The site considered here, on a glutaredoxin from Pseudomonadota, poses the problem of binding an exposed β-strand edge. Its backbone offers hydrogen bonds that water can already satisfy, and the side chains around it are a mixture of charged, polar and hydrophobic groups, so a partner must make up for the water it displaces from each. The candidate partner is a 90-residue minibinder. All structures described are generated by a model, and all effects on binding are predicted from them rather than measured.

The target sequence is MSNVVLYTKAYCPFCQRARALLDSKGVQYTNFDIGVQPELRDEMIAKAGGASTVPQIFINDEHIGGCDDMMAIEAQGQLDKKLNATQNA

The starting binder is GLLKSTRVKIYRVDKNGEEHQMMELNVPPKVKVTKNFVKKWLEKALKKAGLKKFVDDFVKELEKYEDDLDGVVIVAERDGIRLVLKIRRD

The two are predicted to dock like this:
């Protein structure tokens, strides 16, 4: 089972769009709201290589990027492979 | 169709009593959600948020429920922080 994590905020259309794609894939995911939990914002930025916008998406601890990045990986036919990788936790 | 996802949500309650969703686990319909499944997620998610001390509070209350977790609402309060765990299938 893959580990999918998103960092998001409320009232975020790109966050909603990213979650809709993941819903369509039938995968489990965890969403952390960094507006409600500002202490997680620094963690997001560090893990995202300096990116400070939401969403930020991680699959098995690999930084995927934001909504457009994940959409591009899907369009290239590579998202299912990342989502189906076995998690070593 | 009739296939329902399970959502496990944790809210922080502010001083006005308003709930603010801080985290959510979305589980697809084909994955069985047991008390142990939720316990394992709580351990990881609350630890990441610096709230690991709430894990036992939620787990003790969760164990009082039957195997069907739809509709679970658990309130935990510790050190002036109030959290609410809600589980729904929809």

In the starting complex, the binder's second strand runs along the target's edge, with binder Met22, Glu24 and Asn26 forming backbone hydrogen bonds to target Asp33, Asn31 and Tyr29, respectively. Binder Met23 on this strand, and Ala45 and Lys48 on the first helix, gather around target Phe32. Each mutant is made from the best design so far, called the current lead, and is compared with it. Mutations are always in the binder.

The first mutant, Met23Ser/Glu24Arg/Leu25Ala, alters the middle of the pairing strand, where Met23 rests on target Phe32, Glu24 forms a salt bridge with target Arg19, and Leu25 lies against target Gln28. The predicted outcome is a binder far looser than the starting design, which remains the current lead. No reliable complex emerges. Two hydrophobic side chains shrink and a positive charge is placed opposite an arginine, and any of these changes could be responsible.

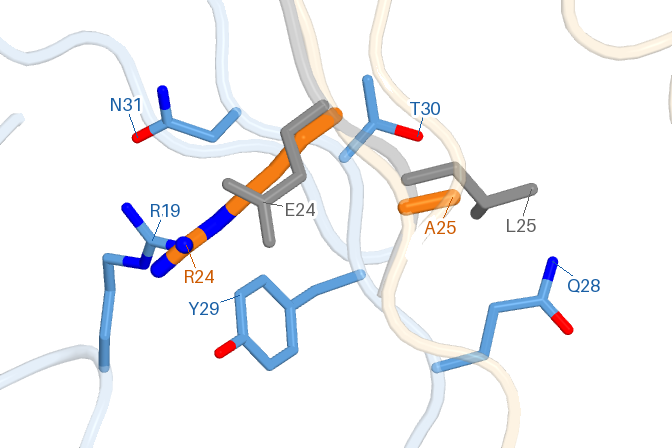
Glu24Arg and Leu25Ala are laid onto the earlier pose near target Arg19, Gln28 and Asn31, with old side chains in gray, new ones in orange and target residues in blue. Throughout, dashed lines are the polar contacts of just the one model drawn; the text follows the consensus of the predictions, so the two can differ.

His20Tyr changes a residue early in the same strand, where the histidine leans on target Val36. The binder carrying it is predicted to outperform the current lead, and it becomes the new lead. The tyrosine keeps the same partner, and its larger ring may cover the valine better. The gain could also be indirect: hydrogen bonds appear from binder Arg12 to target Gln37 and from binder Asn26 to target Asp23 and Tyr29, while that from binder Lys48 to target Tyr7 disappears.

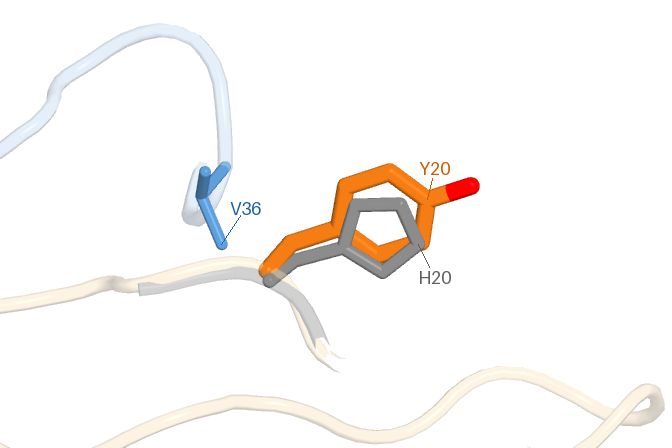
His20Tyr is shown beside target Val36.

In Gln21Pro/Asn26Met/Lys48Ile, the original glutamine only grazes target Asp33 and Val36, and the asparagine hydrogen-bonds to target Asp23 and Tyr29. The lysine lies on target Phe32 and pairs with target Glu43, but is also near target Lys47. Taken as a set, these mutations appear to favor binding in the prediction, and all three join Tyr20 in the current lead. Pro21 stays marginal, while Met26 gives up the side-chain hydrogen bonds but retains backbone pairing and packing with target Tyr29. Ile48 contacts target Phe32 and Glu43. Relief of charge repulsion may outweigh the lost salt bridge, although no single mutation can be credited.

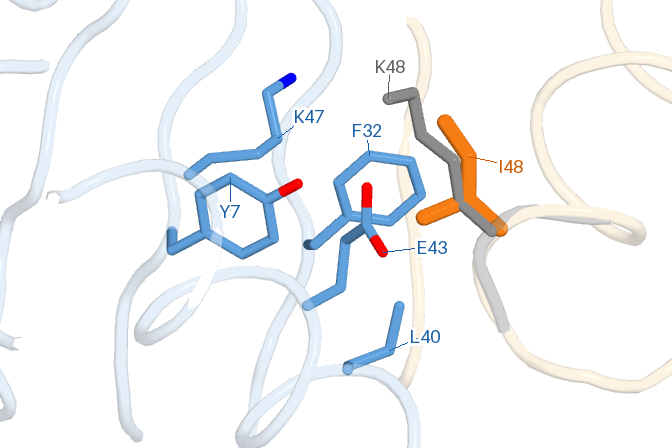
Lys48Ile is shown among target Tyr7, Phe32, Leu40, Glu43 and Lys47.

Met22Leu/Pro28Trp/Leu51Ala replaces a methionine spanning target Val36 and Gln37, a loop proline fitted against target Gly26, Val27 and Gln28, and a second-helix leucine touching target Gln37. Should these mutations be adopted, the target is expected to be held far more weakly. Leu22 preserves the backbone pairing but exchanges target Val36 for Leu40, and Ala51 has no lasting contact. Trp28 leaves target Gln28, reaching target Asp23 and hydrogen-bonding to the backbone of target Val27. The new contacts apparently fail to replace the original fit.

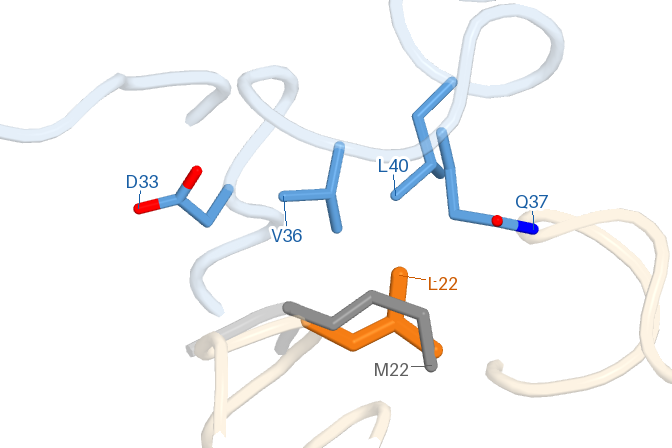
Met22Leu is shown with target Asp33, Val36, Gln37 and Leu40.

Met23Lys changes only the methionine that rests on target Phe32. The computed result is a binder much looser than the current lead, with no dependable placement on the target. Lysine resembles methionine in length and flexibility, so the likely cause is its charge, which is costly to remove from water in a hydrophobic contact.

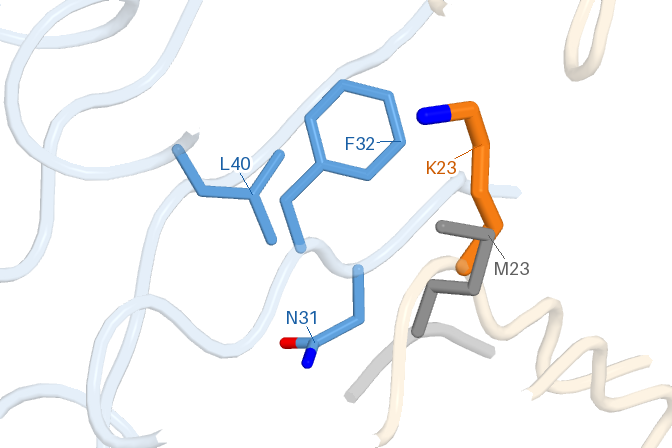
Met23Lys is shown near target Asn31, Phe32 and Leu40.

Arg7Glu/Glu24Asp/Ile48Val involves two salt bridges, from binder Arg7 to target Asp23 and from binder Glu24 to target Arg19, as well as the isoleucine against target Phe32 and Glu43. This binder is predicted to match the current lead, which is retained, as it is after any tie. Asp24 keeps the salt bridge and backbone pairing and adds a hydrogen bond to target Asn31, while Val48 keeps both partners. Glu7 makes no persistent contact. The loss of its bridge may be offset because the old arginine also lay near the like charge of target Arg19.

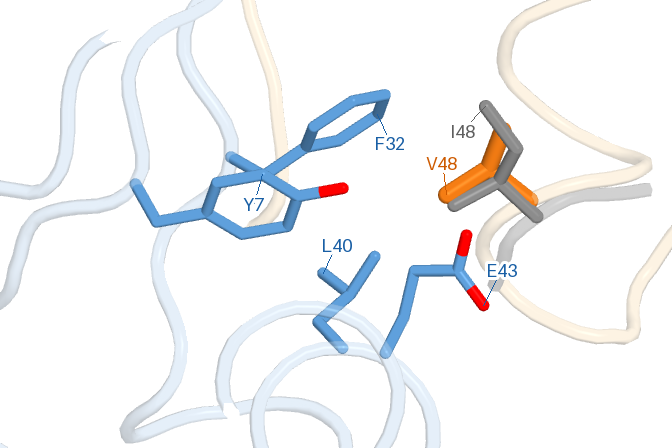
Ile48Val is shown with target Tyr7, Phe32, Leu40 and Glu43.

Glu24Ile/Val27Ile/Ala45Gly replaces the glutamate paired with target Arg19, a valine skimming target Gln28 and the alanine against target Phe32. Taken together, the mutations appear neutral for predicted binding. Ile24 loses the salt bridge but maintains the backbone hydrogen bond to target Asn31, Ile27 remains peripheral, and Gly45 only brushes the phenylalanine. Unless the changes compensate for one another, the salt bridge at binder position 24 seems dispensable.

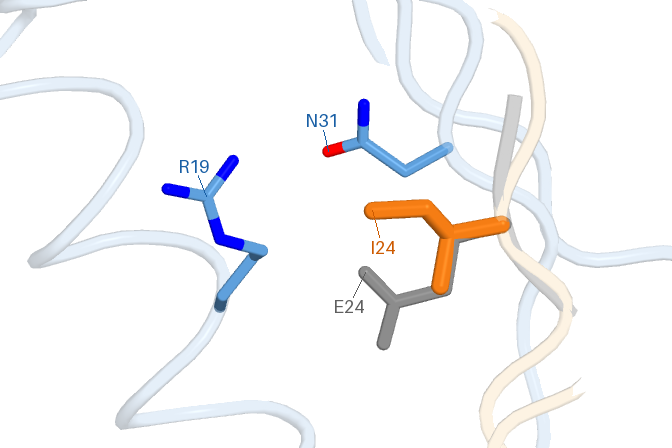
Glu24Ile is shown opposite target Arg19 and Asn31.

In Leu25Tyr/Phe37Tyr/Leu51Thr, the original Leu25 lies against target Gln28, Phe37 just reaches that glutamine, and Leu51 meets target Gln37. With these mutations in place, the target is predicted to be held more weakly. Both tyrosines hydrogen-bond to target Gln28, and Tyr25 also contacts target Tyr29, whereas Thr51 nearly loses its partner. The added hydrogen bonds may do little more than replace bonds to water, leaving the reduced packing at position 51 uncompensated.

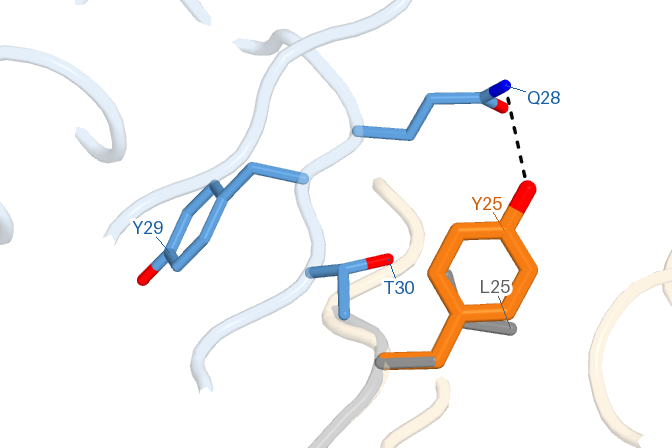
Leu25Tyr is shown beside target Gln28, Tyr29 and Thr30.

Leu25Thr/Ala49Leu/Leu51Met varies the same two leucines along with Ala49, which touches target Leu40 and hydrogen-bonds through its backbone to target Gln37. The prediction is a binder far looser than the current lead. Thr25 trades packing for hydrogen bonds to target Gln28 and the backbone of target Tyr29. Leu49 contacts target Gln37, Glu39 and Leu40 but loses its backbone hydrogen bond, and Met51 scarcely reaches the target. Bulk at position 49 may displace the helix end, though lost packing at either leucine is also a plausible cause.

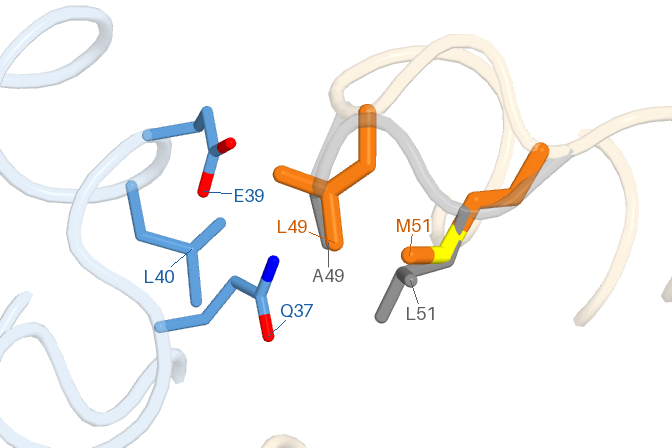
Ala49Leu and Leu51Met are shown with target Gln37, Glu39 and Leu40.

Met23Gln puts a neutral amide in place of the methionine on target Phe32. The binder carrying it is predicted to fall far short of the current lead. Gln23 still lies against the ring and adds a hydrogen bond to target Gln37, while binder Leu51 loses contact with that glutamine. Together with the lysine result, this suggests that the position tolerates polarity poorly even without a charge.

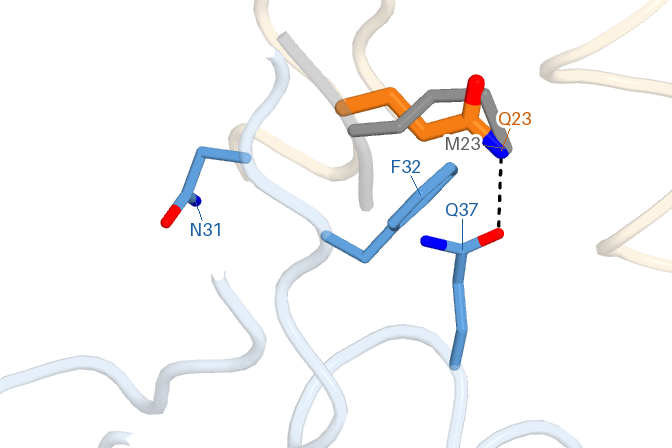
Met23Gln is shown with target Asn31, Phe32 and Gln37.

Ala49Pro alters only the first-helix alanine that meets target Leu40 and bonds through its backbone to target Gln37. On its own, this mutation is computed to disfavor binding. Pro49 has no stable contact, binder Arg12 and Leu51 both lose target Gln37, and binder Ile48 shifts from target Glu43 to Leu40. Proline restricts the backbone and lacks an amide hydrogen, so it probably distorts the helix end and the contacts around it.

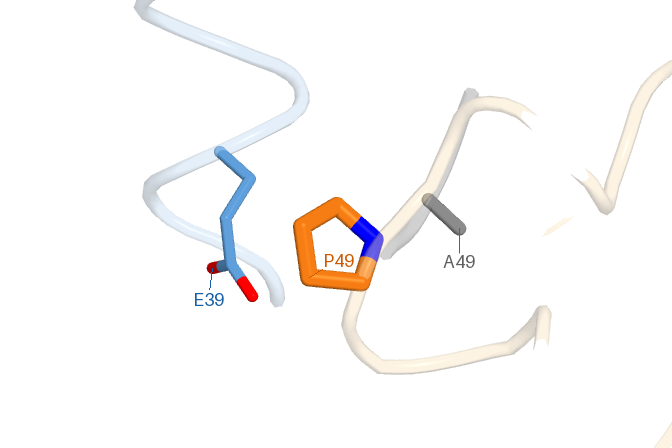
Ala49Pro is shown near target Glu39, with the old binder laid onto the new pose.

Pro21Ser removes the proline that lightly touches target Asp33 and Val36. Were it adopted, the target would be expected to be held about as tightly as before. Ser21 makes the same faint contacts. Proline itself therefore seems unnecessary here, which hints that the earlier gain from Gln21Pro/Asn26Met/Lys48Ile owes little to its rigid ring.

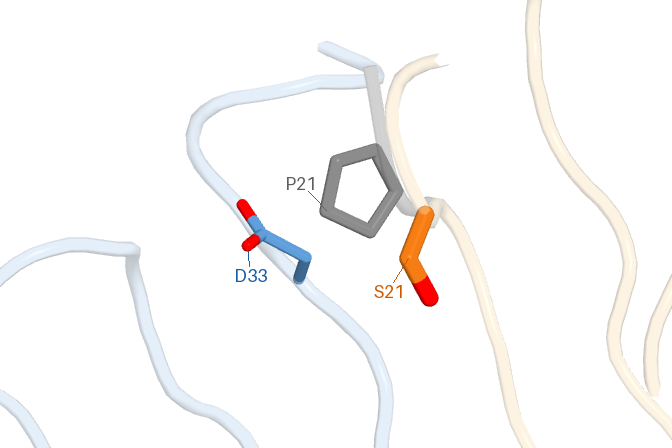
Pro21Ser is shown beside target Asp33.

Lys60Arg changes a second-helix residue that has no persistent contact with the target. The modelled outcome is a binder on par with the current lead. The arginine likewise finds no partner, consistent with a charge-conserving change away from the interface.

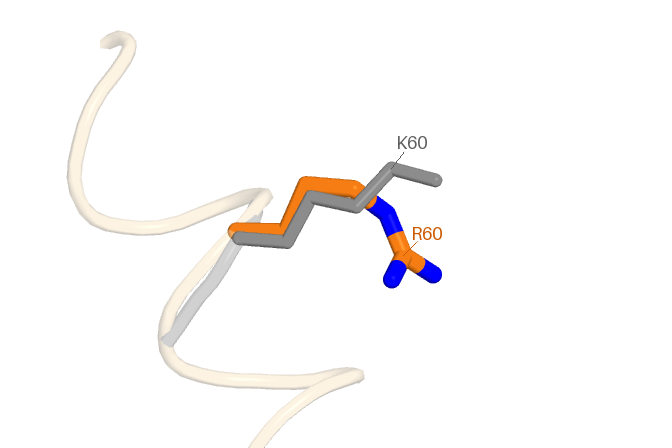
Lys60Arg is shown with no target residue close enough to be drawn.

Glu24His/Met26Leu/Trp41Thr replaces the glutamate paired with target Arg19, the methionine on target Tyr29, and a first-helix tryptophan that both covers and hydrogen-bonds to target Thr30. This binder is predicted to underperform the current lead by a wide margin, and its position on the target is uncertain. Since position 24 has accepted aspartate and isoleucine, suspicion falls more on the loss of the large tryptophan, but the three effects cannot be separated.

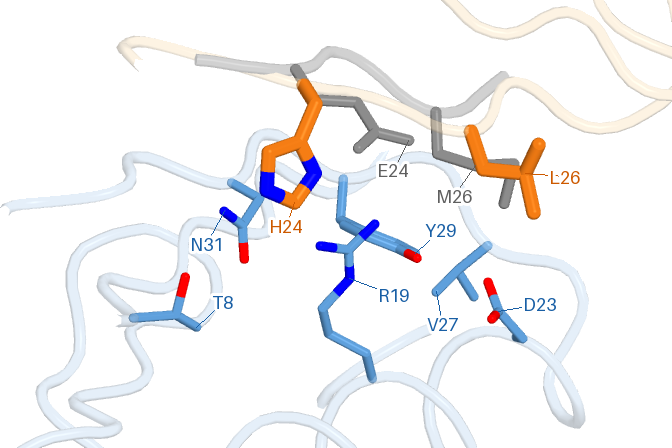
Glu24His and Met26Leu are laid onto the earlier pose near target Arg19, Asp23, Tyr29 and Asn31.

Leu3Pro/Met23Ile/Ile81Glu combines two positions lacking regular target contact with the methionine on target Phe32. As a group, the mutations appear to leave predicted binding about unchanged. Pro3 and Glu81 remain outside the interface, and Ile23 keeps the contact with the ring. Set beside lysine and glutamine, isoleucine suggests that hydrophobic character matters more here than the exact shape of methionine.

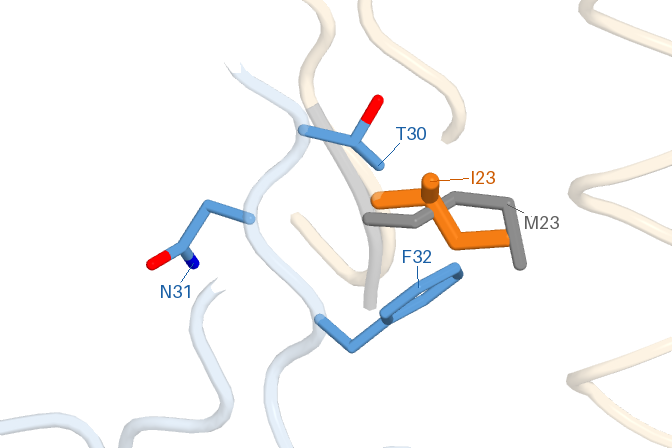
Met23Ile is shown with target Thr30, Asn31 and Phe32.

In Val8Ile/Pro21Leu/Val31Ile, the original Val8 has no settled target partner, Pro21 grazes target Asp33 and Val36, and Val31 just reaches target Met1 and Gln28. Should the set be adopted, the target is predicted to be held much more weakly. No trustworthy arrangement of the complex is obtained, and the slight original contacts do not explain so large a loss.

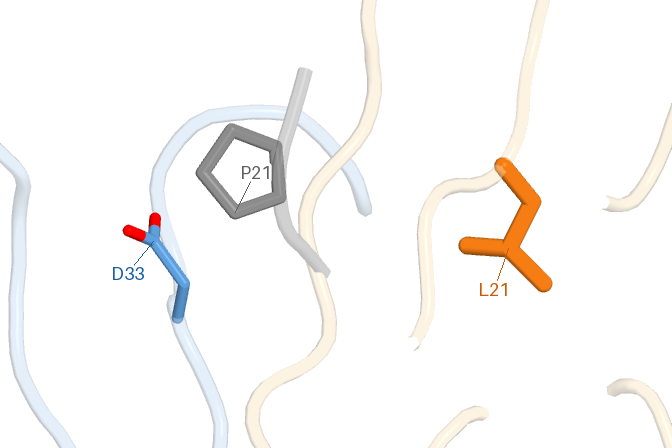
Pro21Leu is laid onto the earlier pose beside target Asp33.

Pro21Ile/Leu25Ala/Pro28Glu changes the same peripheral proline, the leucine on target Gln28, and the loop proline against target Gly26, Val27 and Gln28. The expected result is a binder far looser than the current lead. Ile21 remains marginal, Ala25 only brushes target Tyr29 and Thr30, and Glu28 retains just a trace of the proline's contacts. Reduced packing at this end of the strand is a likely cause, although a contribution from position 21 cannot be excluded.

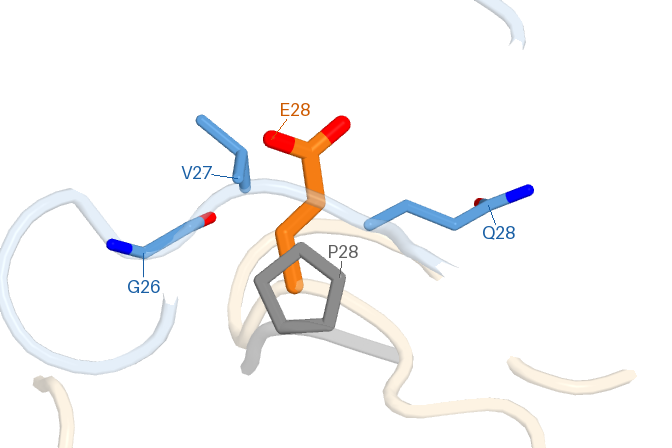
Pro28Glu is shown with target Gly26, Val27 and Gln28.

Pro21Lys/Met22Asn/Val31Trp replaces two residues at the fringe of the interface and the methionine across target Val36 and Gln37. The binder carrying these mutations is computed to bind far less well than the current lead. Lys21 approaches the like charge of target Arg19, and Asn22 keeps its backbone bond to target Asp33 but loses the side-chain packing. Trp31 hardly meets target Gln28, while binder Trp41 and Lys44 gain contact with target Met1. Repulsion and the loss of cover over the target valine may both contribute.

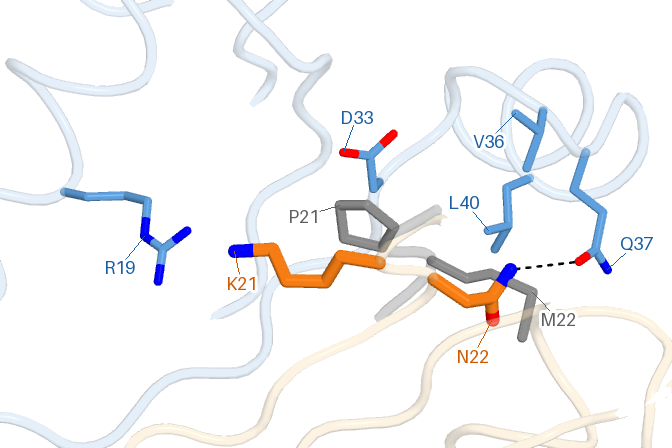
Met22Asn and Pro21Lys are shown with target Arg19, Asp33, Val36, Gln37 and Leu40.

Leu25Ile exchanges the leucine against target Gln28 for its isomer. In isolation, the mutation appears neutral for predicted binding. Ile25 preserves that contact, although binder Pro28 loses target Gly26. A hydrophobic side chain of similar size seems to serve equally well.

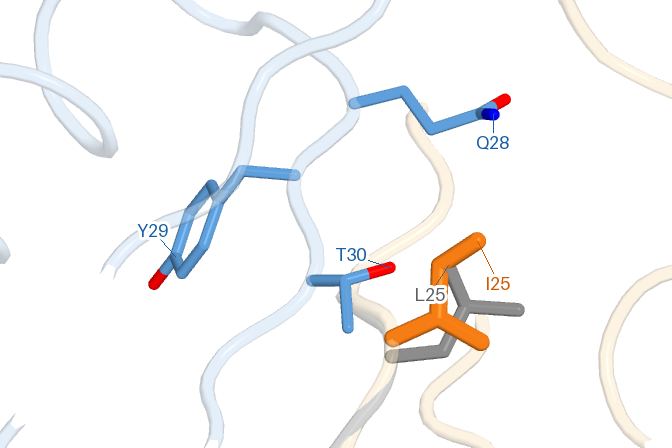
Leu25Ile is shown beside target Gln28, Tyr29 and Thr30.

The best design overall is thus His20Tyr/Gln21Pro/Asn26Met/Lys48Ile, which has a confidently modelled interface and is predicted to bind more tightly than the starting binder.

Its sequence is GLLKSTRVKIYRVDKNGEEYPMMELMVPPKVKVTKNFVKKWLEKALKIAGLKKFVDDFVKELEKYEDDLDGVVIVAERDGIRLVLKIRRD

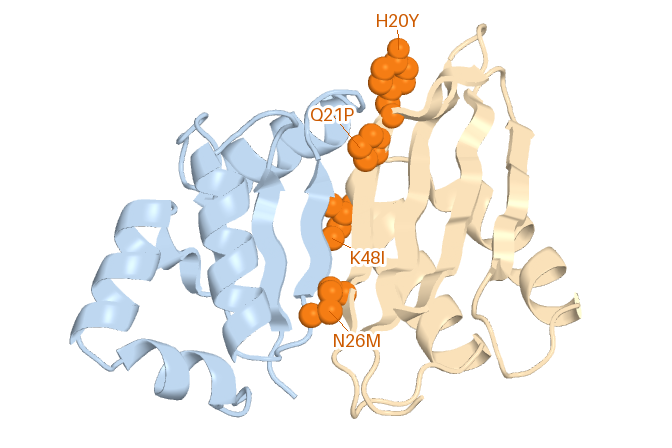
The whole final complex is shown with the target in pale blue, the binder in pale orange and the side chains that differ from the start as orange spheres.

The predictions favor a binder that pairs its backbone with target Tyr29, Asn31 and Asp33 and surrounds that pairing with largely hydrophobic side chains. The clearest preference is at binder position 23, where methionine or isoleucine suits target Phe32. Tyrosine is favored over histidine at position 20, against target Val36, and alanine over proline at position 49, beside target Gln37 and Leu40. Evidence mostly from combined mutations supports binder Met22, leucine or isoleucine at 25, Met26, Pro28, Trp41, isoleucine or valine at 48, and Leu51. The salt bridges from binder positions 7 and 24 appear optional.

The predictions disfavor a polar or charged residue at binder position 23 and proline at 49. Less certainly, they argue against bulk at 21 or 49, new positive charge near target Arg19, and exchanging hydrophobic packing for side-chain hydrogen bonds to target Gln28 or Gln37.